Q: The target is a plasmid stabilization protein from unclassified Opitutaceae, and the binder is a 118-residue nanobody.

Target: MVAELDFKVGLTEEAIADLAGIVKFIARTSPDMASHVGARLLAVADSLAHLPHRGSPVKARKDMRKVFCWSYALYYRIRTAERLVEVLRIWDTRRNPDELILPRK

Starting design: QVQLQESGGGLVQPGGSLRLSCIASGRISSDTIVGWFRQVPGKERTFVSGIFVRDDPPYYVNSVKGRFTISRDRAKNTVYLQMNSLKPEDTAVYYCAAFNLRWLQSYWGQGTQVTVSS

Here is the predicted structure of the unmutated complex.
Amino acid sequence: MVAELDFKVGLTEEAIADLAGIVKFIARTSPDMASHVGARLLAVADSLAHLPHRGSPVKARKDMRKVFCWSYALYYRIRTAERLVEVLRIWDTRRNPDELILPRK
Amino acid sequence: QVQLQESGGGLVQPGGSLRLSCIASGRISSDTIVGWFRQVPGKERTFVSGIFVRDDPPYYVNSVKGRFTISRDRAKNTVYLQMNSLKPEDTAVYYCAAFNLRWLQSYWGQGTQVTVSS
């Protein structure tokens, strides 16, 4: 468990696009809420530097885990050799789950 | 590493204008949001305006929309905040910040005081 305190967290290109899309959508009606949601999502992502194995398993993807922030799920993988947690998608769970495409290994 | 230095703060009357500058030392990647926050004593820093470097779209909090304009000079590695129609409620220390989304790293300037008072 000590090793989990040393992880670096990063977002993939697709996770960055997901975050931008969420913030832009909320900002149409509430820029202040968009800022709040964006900051909270980034804080949850950053928290994965510690104990990243606490996330829930992703069905049929043993290489992935997820954590929740309100209605949003952050999908990630732990690259132990690189000491890296890579956030792959940030997904609004109120959307159609069939639209979620997880990256290949 | 990115180091940020703000300038352009000062004392101005209500309705006046100021232009803040933020000079970055070091490379700002396309995965970075650069922007401005402000802080009133005894309160937390709050977002004012920002630019996502990759596609350069400006974002503004509602209280400054239409009055403040954020812009970037890539050649000078500088971000500006043009503040027009200033109100006493805009009085704060203004911080330039850069957030690298790829690695979740944040960098902050030391702040510049803006005071709007008659």
């Amino acid at each position: 468990m000590v090793a989990e305190l040393d992880f670096k967290v990063g977002l993939t290109e697709e996770a960055i696009a997901d975050l931008a899309g969420i913030v832009k959508f909320i900002a149409r009606t509430s820029p202040d809420m968009a800022s709040h949601v964006g900051a909270r999502l980034l804080a949850v992502a950053d928290s994965l530097a510690h104990l990243p194995h606490r996330g829930s398993p992703v069905k049929a993807r043993k290489d992935m885990r997820k954590v929740f922030c309100w209605s949003y799920a952050l999908y990630y993988r732990i690259r132990t050799a690189e000491r890296l947690v890579e956030v792959l998608r940030i997904w609004d769970t109120r959307r159609n789950p069939d639209e979620l495409i997880l990256p290949r290994k | 590493q990115v180091q940020l230095q703000e300038s352009g703060g000062g004392l101005v009357q209500p309705g006046g204008s100021l232009r803040l500058s933020c000079i970055a030392s070091g490379r700002i990647s396309s995965d970075t949001i650069v922007g401005w926050f402000r802080q009133v004593p005894g309160k937390e820093r709050t977002f004012v305006s920002g630019i996502f470097v990759r596609d350069d779209p400006p974002y503004y909090v509602n209280s400054v929309k239409g009055r403040f304009t954020i812009s970037r000079d890539r050649a000078k590695n500088t971000v500006y905040l043009q503040m027009n129609s200033l109100k006493p409620e805009d009085t704060a220390v203004y911080y330039c910040a850069a957030f690298n989304l790829r690695w979740l790293q944040s960098y902050w300037g030391q702040g510049t005081q803006v005071t709007v008072s008659s």

How does this design sit on the target?

A: The structures and effects on binding described here are all computed, not measured. Numbering is sequential along each chain, with no antibody scheme. In CDR3, L101 rests against target I16 and L42, R102 hydrogen-bonds to the backbone of target strand residue L11, and L104 nestles among target V9, L11, A45 and D46. In CDR2, F52 meets target I16, while R54 and D55 form salt bridges with the target's helical residues E13 and K24, respectively. D31 in CDR1 lies against target I16, near the like charge of E13, and framework F47 contacts target S35.

Q: With that as the incumbent, how does R54→Y + W103→L look for binding?

A: Poor; predicted binding deteriorates sharply. The edits remove the charge that pairs with target E13 and shrink a CDR3 tryptophan that grazes target K8, V9, G10 and L84. The variant cannot be placed reliably, so blaming the lost salt bridge is only an inference.

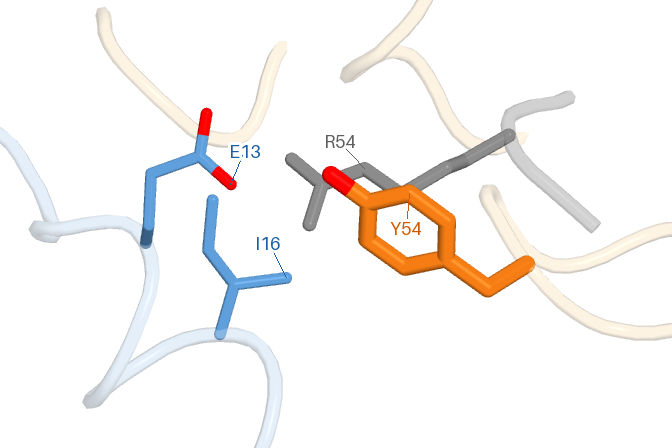
R54→Y is laid onto the earlier pose near target E13 and I16, with the old side chain gray, the new one orange and target residues blue. These views use one predicted model apiece and draw its polar contacts as dashes; a bond that most other predictions lack is treated as absent in the text.

Q: Does the R102→F + Q105→E variant bind more tightly than the incumbent?

A: No, far less tightly in the prediction, with no dependable pose. Phenylalanine lacks the side-chain hydrogen-bond donors that R102 offers the backbone of target L11. Nearby in CDR3, Q105 only brushes target K8, though its edit may also contribute.

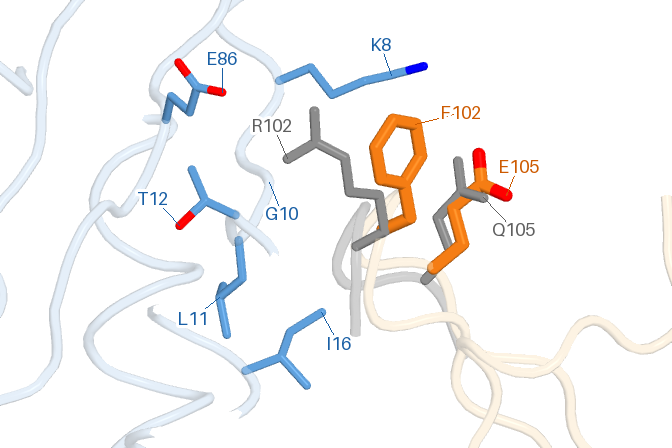
R102→F + Q105→E is laid onto the earlier pose beside target K8, L11 and I16.

Q: Is R54→S + W103→I likely to hurt the interaction?

A: Yes, it is predicted to hurt badly. Serine is short and neutral, so it cannot keep the salt bridge to target E13, and isoleucine replaces a ring that skims the target strand. Without a trustworthy pose, the new contacts are unknown.

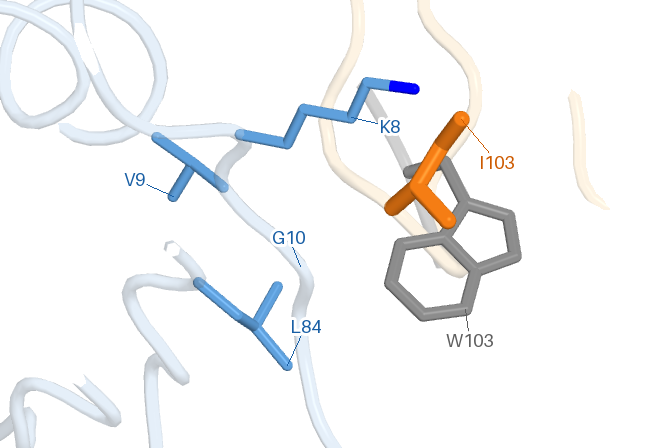
W103→I is shown with target K8, V9, G10 and L84.

Q: Should I worry that L101→Y + R102→K might wreck binding?

A: Yes, binding is predicted to worsen greatly, and no clear placement emerges. Tyrosine may be too bulky for leucine's spot against target I16 and L42. Lysine keeps arginine's charge but may not reproduce its hydrogen bonding to target L11.

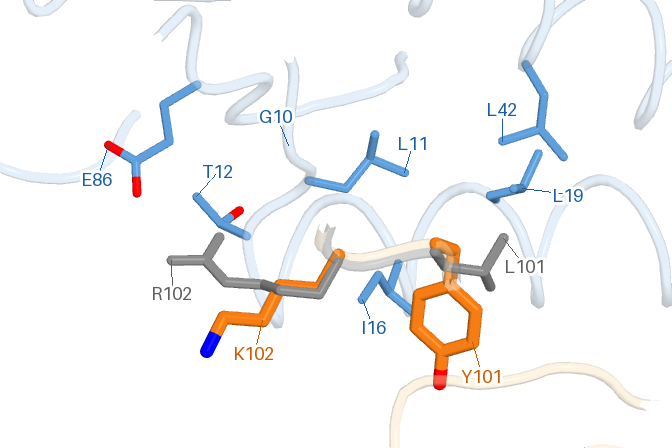
L101→Y + R102→K is laid onto the earlier pose near target L11, I16, L19 and L42.

Q: How does D55→S + P57→F look for binding?

A: Promising: predicted binding improves greatly, and this becomes the incumbent. In CDR2, S55 gives up the salt bridge to target K24, but F57 settles against that lysine, where proline had no lasting contact. An aromatic ring plausibly suits lysine's long hydrocarbon stem, although neither edit is tested alone.

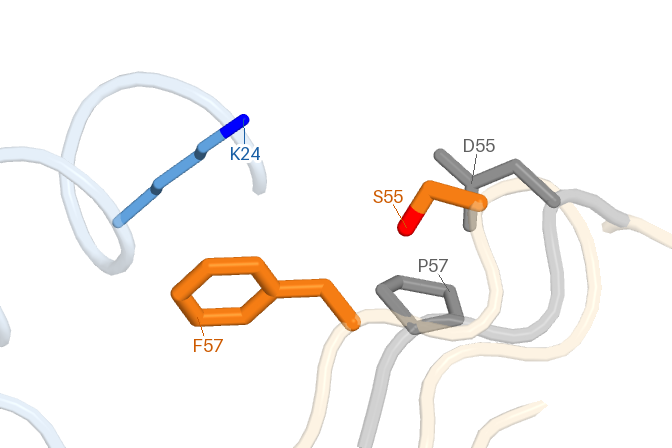
D55→S + P57→F is shown with target K24.

Q: Does R54→Y + L101→Y bind more tightly than the incumbent?

A: No, it is expected to bind far less tightly. One tyrosine removes the charged partner of target E13; the other puts a large, polar-tipped ring where leucine meets target I16 and L42. Either could be costly, and the variant's position is unresolved.

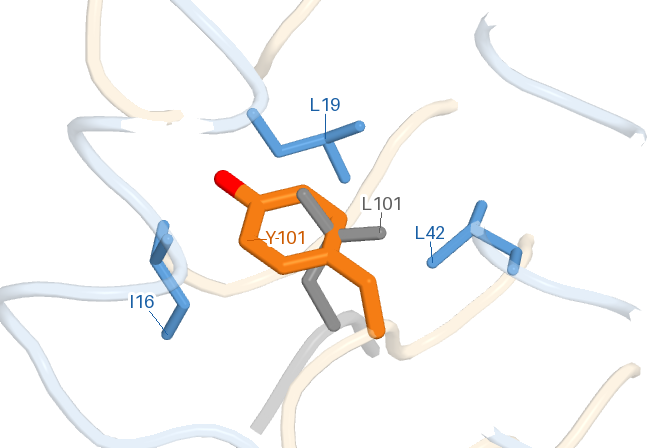
L101→Y is shown with target I16, L19 and L42.

Q: Is S30→D + Q105→R likely to hurt the interaction?

A: No, it is predicted to help, and both edits carry forward. Position 30 in CDR1 has no stable target contact before or after. Q105 has none in the incumbent either, while R105 comes near target K8, another positive charge. These contacts don't explain the gain.

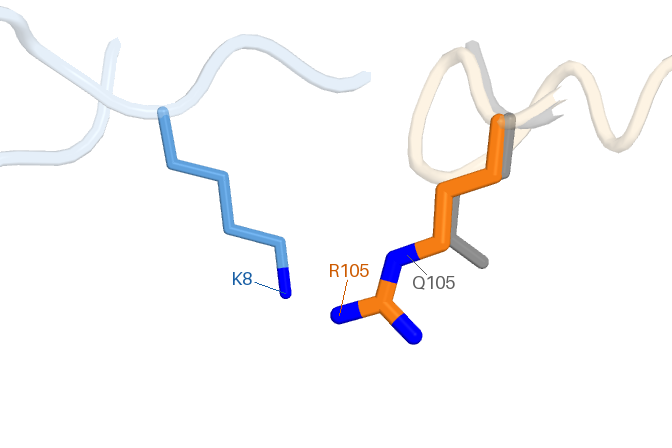
Q105→R is shown with target K8.

Q: Should I be concerned about F57→L + R105→A?

A: Yes, modelled binding falls steeply, leaving no credible pose. Leucine replaces the ring lying against target K24, and alanine removes the charge near target K8. Relieving that repulsion seems harmless, which casts suspicion on the lost ring without isolating it.

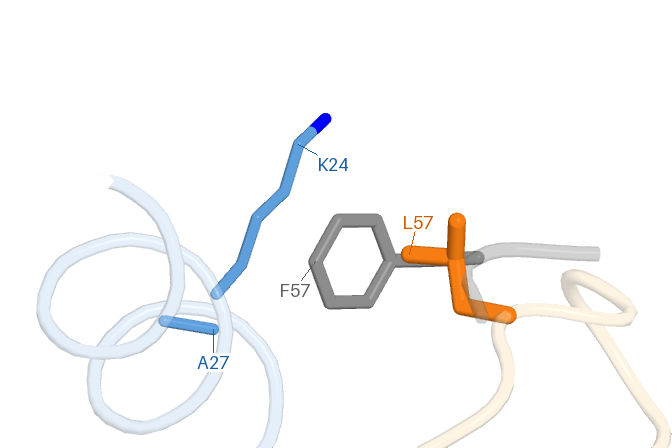
F57→L is shown with target K24 and A27.

Q: What is the outlook for F99→L + W103→I?

A: Good: computed binding improves, making this the incumbent. In CDR3, L99 lightly touches target L42, where F99 had no regular contact. I103 trades tryptophan's contact with target K8 for a glancing one with V9 and G10. Elsewhere, F52 gains target L19, R102 gains target I16, and R105 is no longer close to target K8. The backbone-to-backbone bond with target L11 passes from R102 to L101. The smaller side chains may together let the loop seat better.

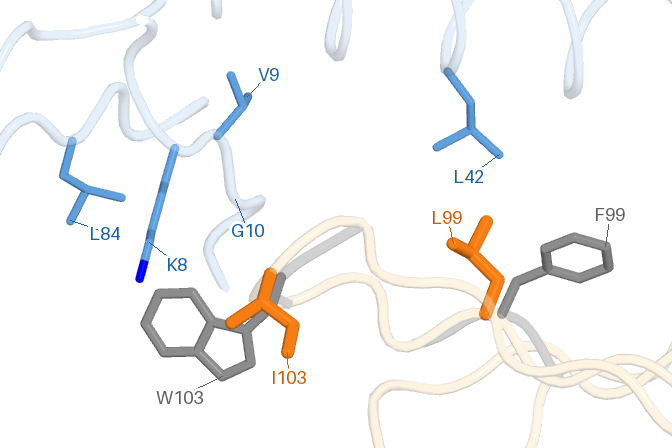
F99→L + W103→I is shown with target K8, V9, G10 and L42.

Q: Does F52→Y + L104→D bind more tightly than the incumbent?

A: No, far less tightly by prediction, and in a different pose. F52 covers target L19, A20 and V23, whereas Y52 meets target V23 and K24. D104 loses all of leucine's contacts. A carboxylate probably suits neither the nonpolar target V9, L11 and A45 nor the acidic D46, though the added hydroxyl on Y52 could also matter.

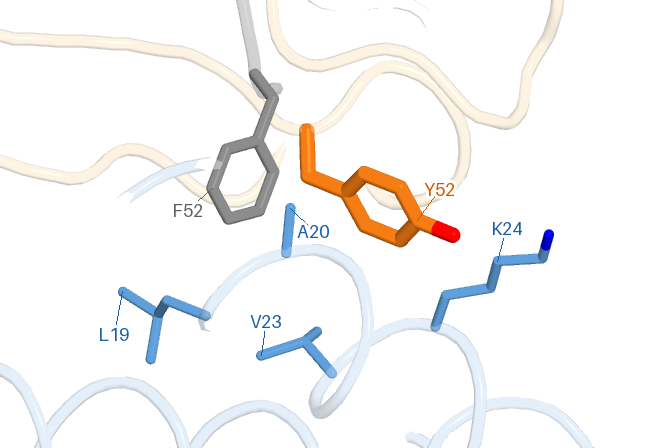
F52→Y is shown with target L19, A20, V23 and K24.

Q: Is D31→S + T32→N likely to harm the interaction?

A: No, predicted binding stays about the same, so the incumbent stands. S31 only skims target E13 and I16, and its CDR1 neighbor at 32 has no persistent contact either way. Relief of the repulsion from target E13 may offset looser packing against I16.

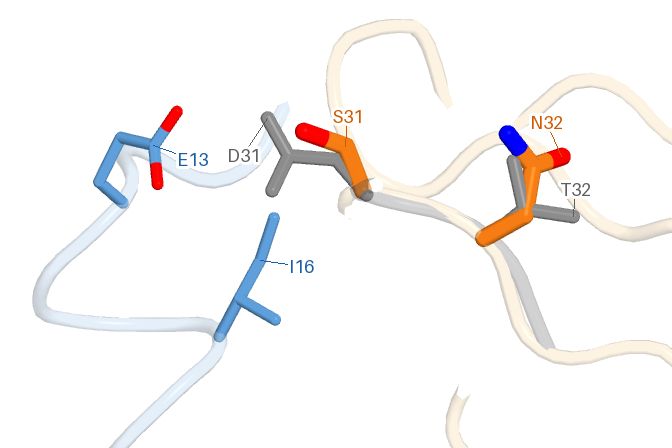
D31→S + T32→N is shown with target E13 and I16.

Q: Should I worry about R54→L + P58→T?

A: Yes, binding is predicted to worsen. L54 loses the salt bridge to target E13 and finds no replacement, while position 58 in CDR2 holds no contact in either design. The lost charge pair is the likelier cause, but removing proline could also alter the loop.

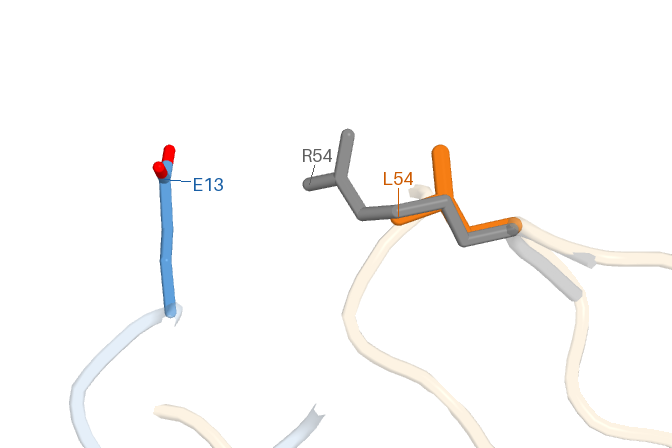
R54→L is shown with target E13.

Q: How does D31→L + L101→Y look?

A: Poor; expected binding drops a long way, and the pose is uncertain. L31 removes a charge near target E13. L101, however, fits among target I16, L19 and L42 while bonding to the backbone of target L11. Tyrosine here has now fared badly with three different partner edits, suggesting limited room.

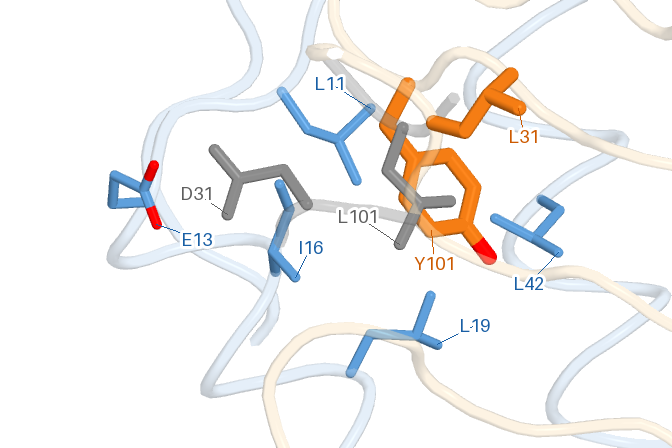
D31→L + L101→Y is shown with target L11, E13, I16, L19 and L42.

Q: Does R102→Y + L104→I hold the target more tightly than the incumbent?

A: No, much less tightly as modelled, with no settled placement. Tyrosine may not match R102's hydrogen bond to target L11 or its fit against I16. Isoleucine stays hydrophobic but branches nearer the backbone, which could disturb the fit among target V9, L11, A45 and D46.

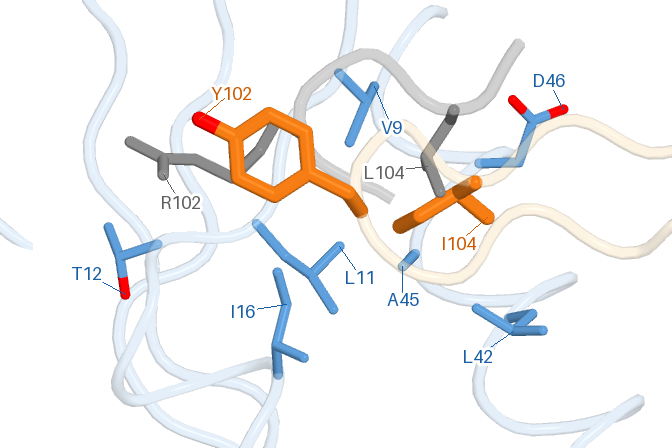
R102→Y + L104→I is shown with target V9, L11, I16, A45 and D46.

Q: Is D31→S + R102→L likely to hurt the interaction?

A: Yes, the predicted loss is large. Neither new residue keeps a stable contact, so both let go of target I16, and R102's bond to target L11 disappears. The pose shifts, and F52 loses target L19, A20 and V23. Since D31→S was tolerated alongside T32→N, losing arginine is the more plausible cause.

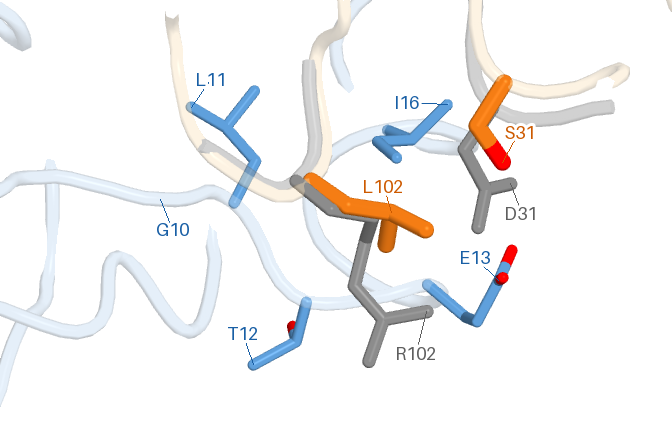
D31→S + R102→L is shown with target L11, E13 and I16.

Q: Is R54→E + I103→F a reason to worry?

A: Yes, computed binding is far weaker. E54 loses the salt bridge and carries the same charge as target E13, while F103 grazes target V9 and G10 much as isoleucine does. Binder F52, Y59 and R102 also lose target L19, S35 and I16, respectively. Charge reversal is a reasonable explanation, but the larger ring may share the blame.

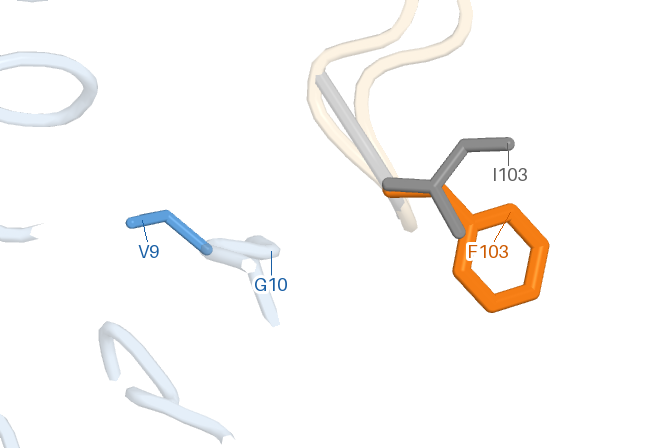
I103→F is shown with target V9 and G10.

Q: How does F57→P + Y59→W look for binding?

A: Poor; predicted binding deteriorates severely, and no reliable arrangement appears. In the incumbent's CDR2, F57 lies against target V23 and K24, and Y59 spans target V23 and S35. Proline removes one aromatic surface, while tryptophan may crowd the other's site.

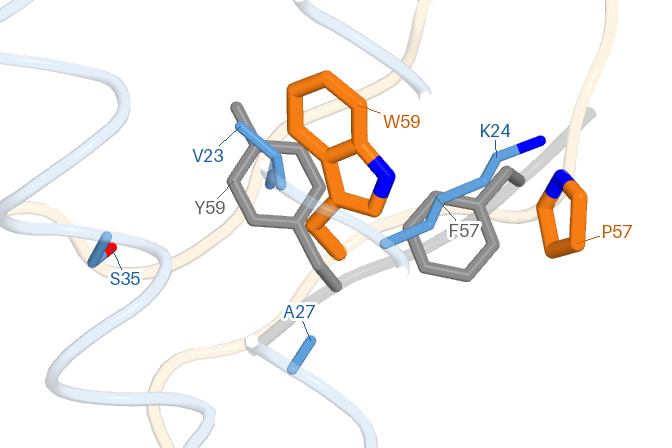
F57→P + Y59→W is shown with target V23, K24, A27 and S35.

Q: Does D31→M + Y59→L bind more tightly than the incumbent?

A: No, it is predicted to bind far less tightly. M31 loses target I16, and L59 keeps target S35 but exchanges V23 for G38. As the pose shifts, F57 reaches target A27 and the backbone of binder Y60 bonds to target S35. Those gains apparently cannot make up for the losses, which include F47 leaving target S35 and F52 leaving target A20 and V23.

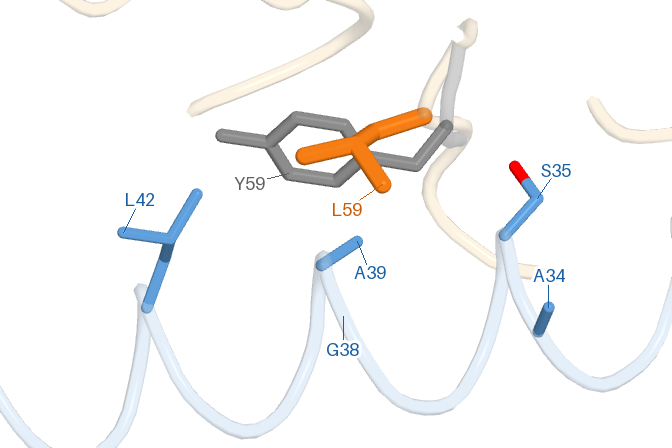
Y59→L is shown with target S35, G38 and L42, with the old binder laid onto the new pose.

Q: Which design comes out best overall?

A: The one carrying S30→D + D55→S + P57→F + F99→L + W103→I + Q105→R. It is predicted to bind far better than the start, and its interface is modelled with confidence.

Final design: QVQLQESGGGLVQPGGSLRLSCIASGRISDDTIVGWFRQVPGKERTFVSGIFVRSDFPYYVNSVKGRFTISRDRAKNTVYLQMNSLKPEDTAVYYCAALNLRILRSYWGQGTQVTVSS

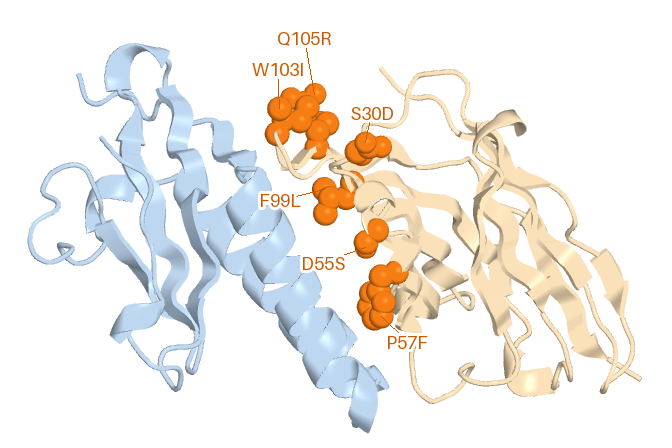
The whole final complex shows the target in pale blue, the binder in pale orange and the side chains that differ from the start as orange spheres.

Q: What does this target want from a binder?

A: The predictions favor hydrophobic contact across its helices and neighboring strand, held by a few polar anchors. In CDR3, that means leucine at 101 against target I16, L19 and L42, and leucine at 104 among target V9, L11, A45 and D46. Arginine at 102 joins the backbone of 101 in hydrogen-bonding to target L11, and the smaller L99 and I103 are favored as a pair.

In CDR2, they favor a positive R54 opposite target E13, with aromatic F52, F57 and Y59 gathered around target V23 and reaching L19, A20, K24 and S35. The framework takes part too: F47 meets target S35, N62 hydrogen-bonds to target D32, and both N62 and K65 touch target P31. Binder D30 and R105 are favored together, for no evident structural reason.

The predictions argue against replacing R54 or R102, putting tyrosine at 101 or a negative charge at 104, and removing the aromatic rings at 57 or 59. Because every variant carries two edits, each single-position preference remains an inference, firmest where it recurs with different partners.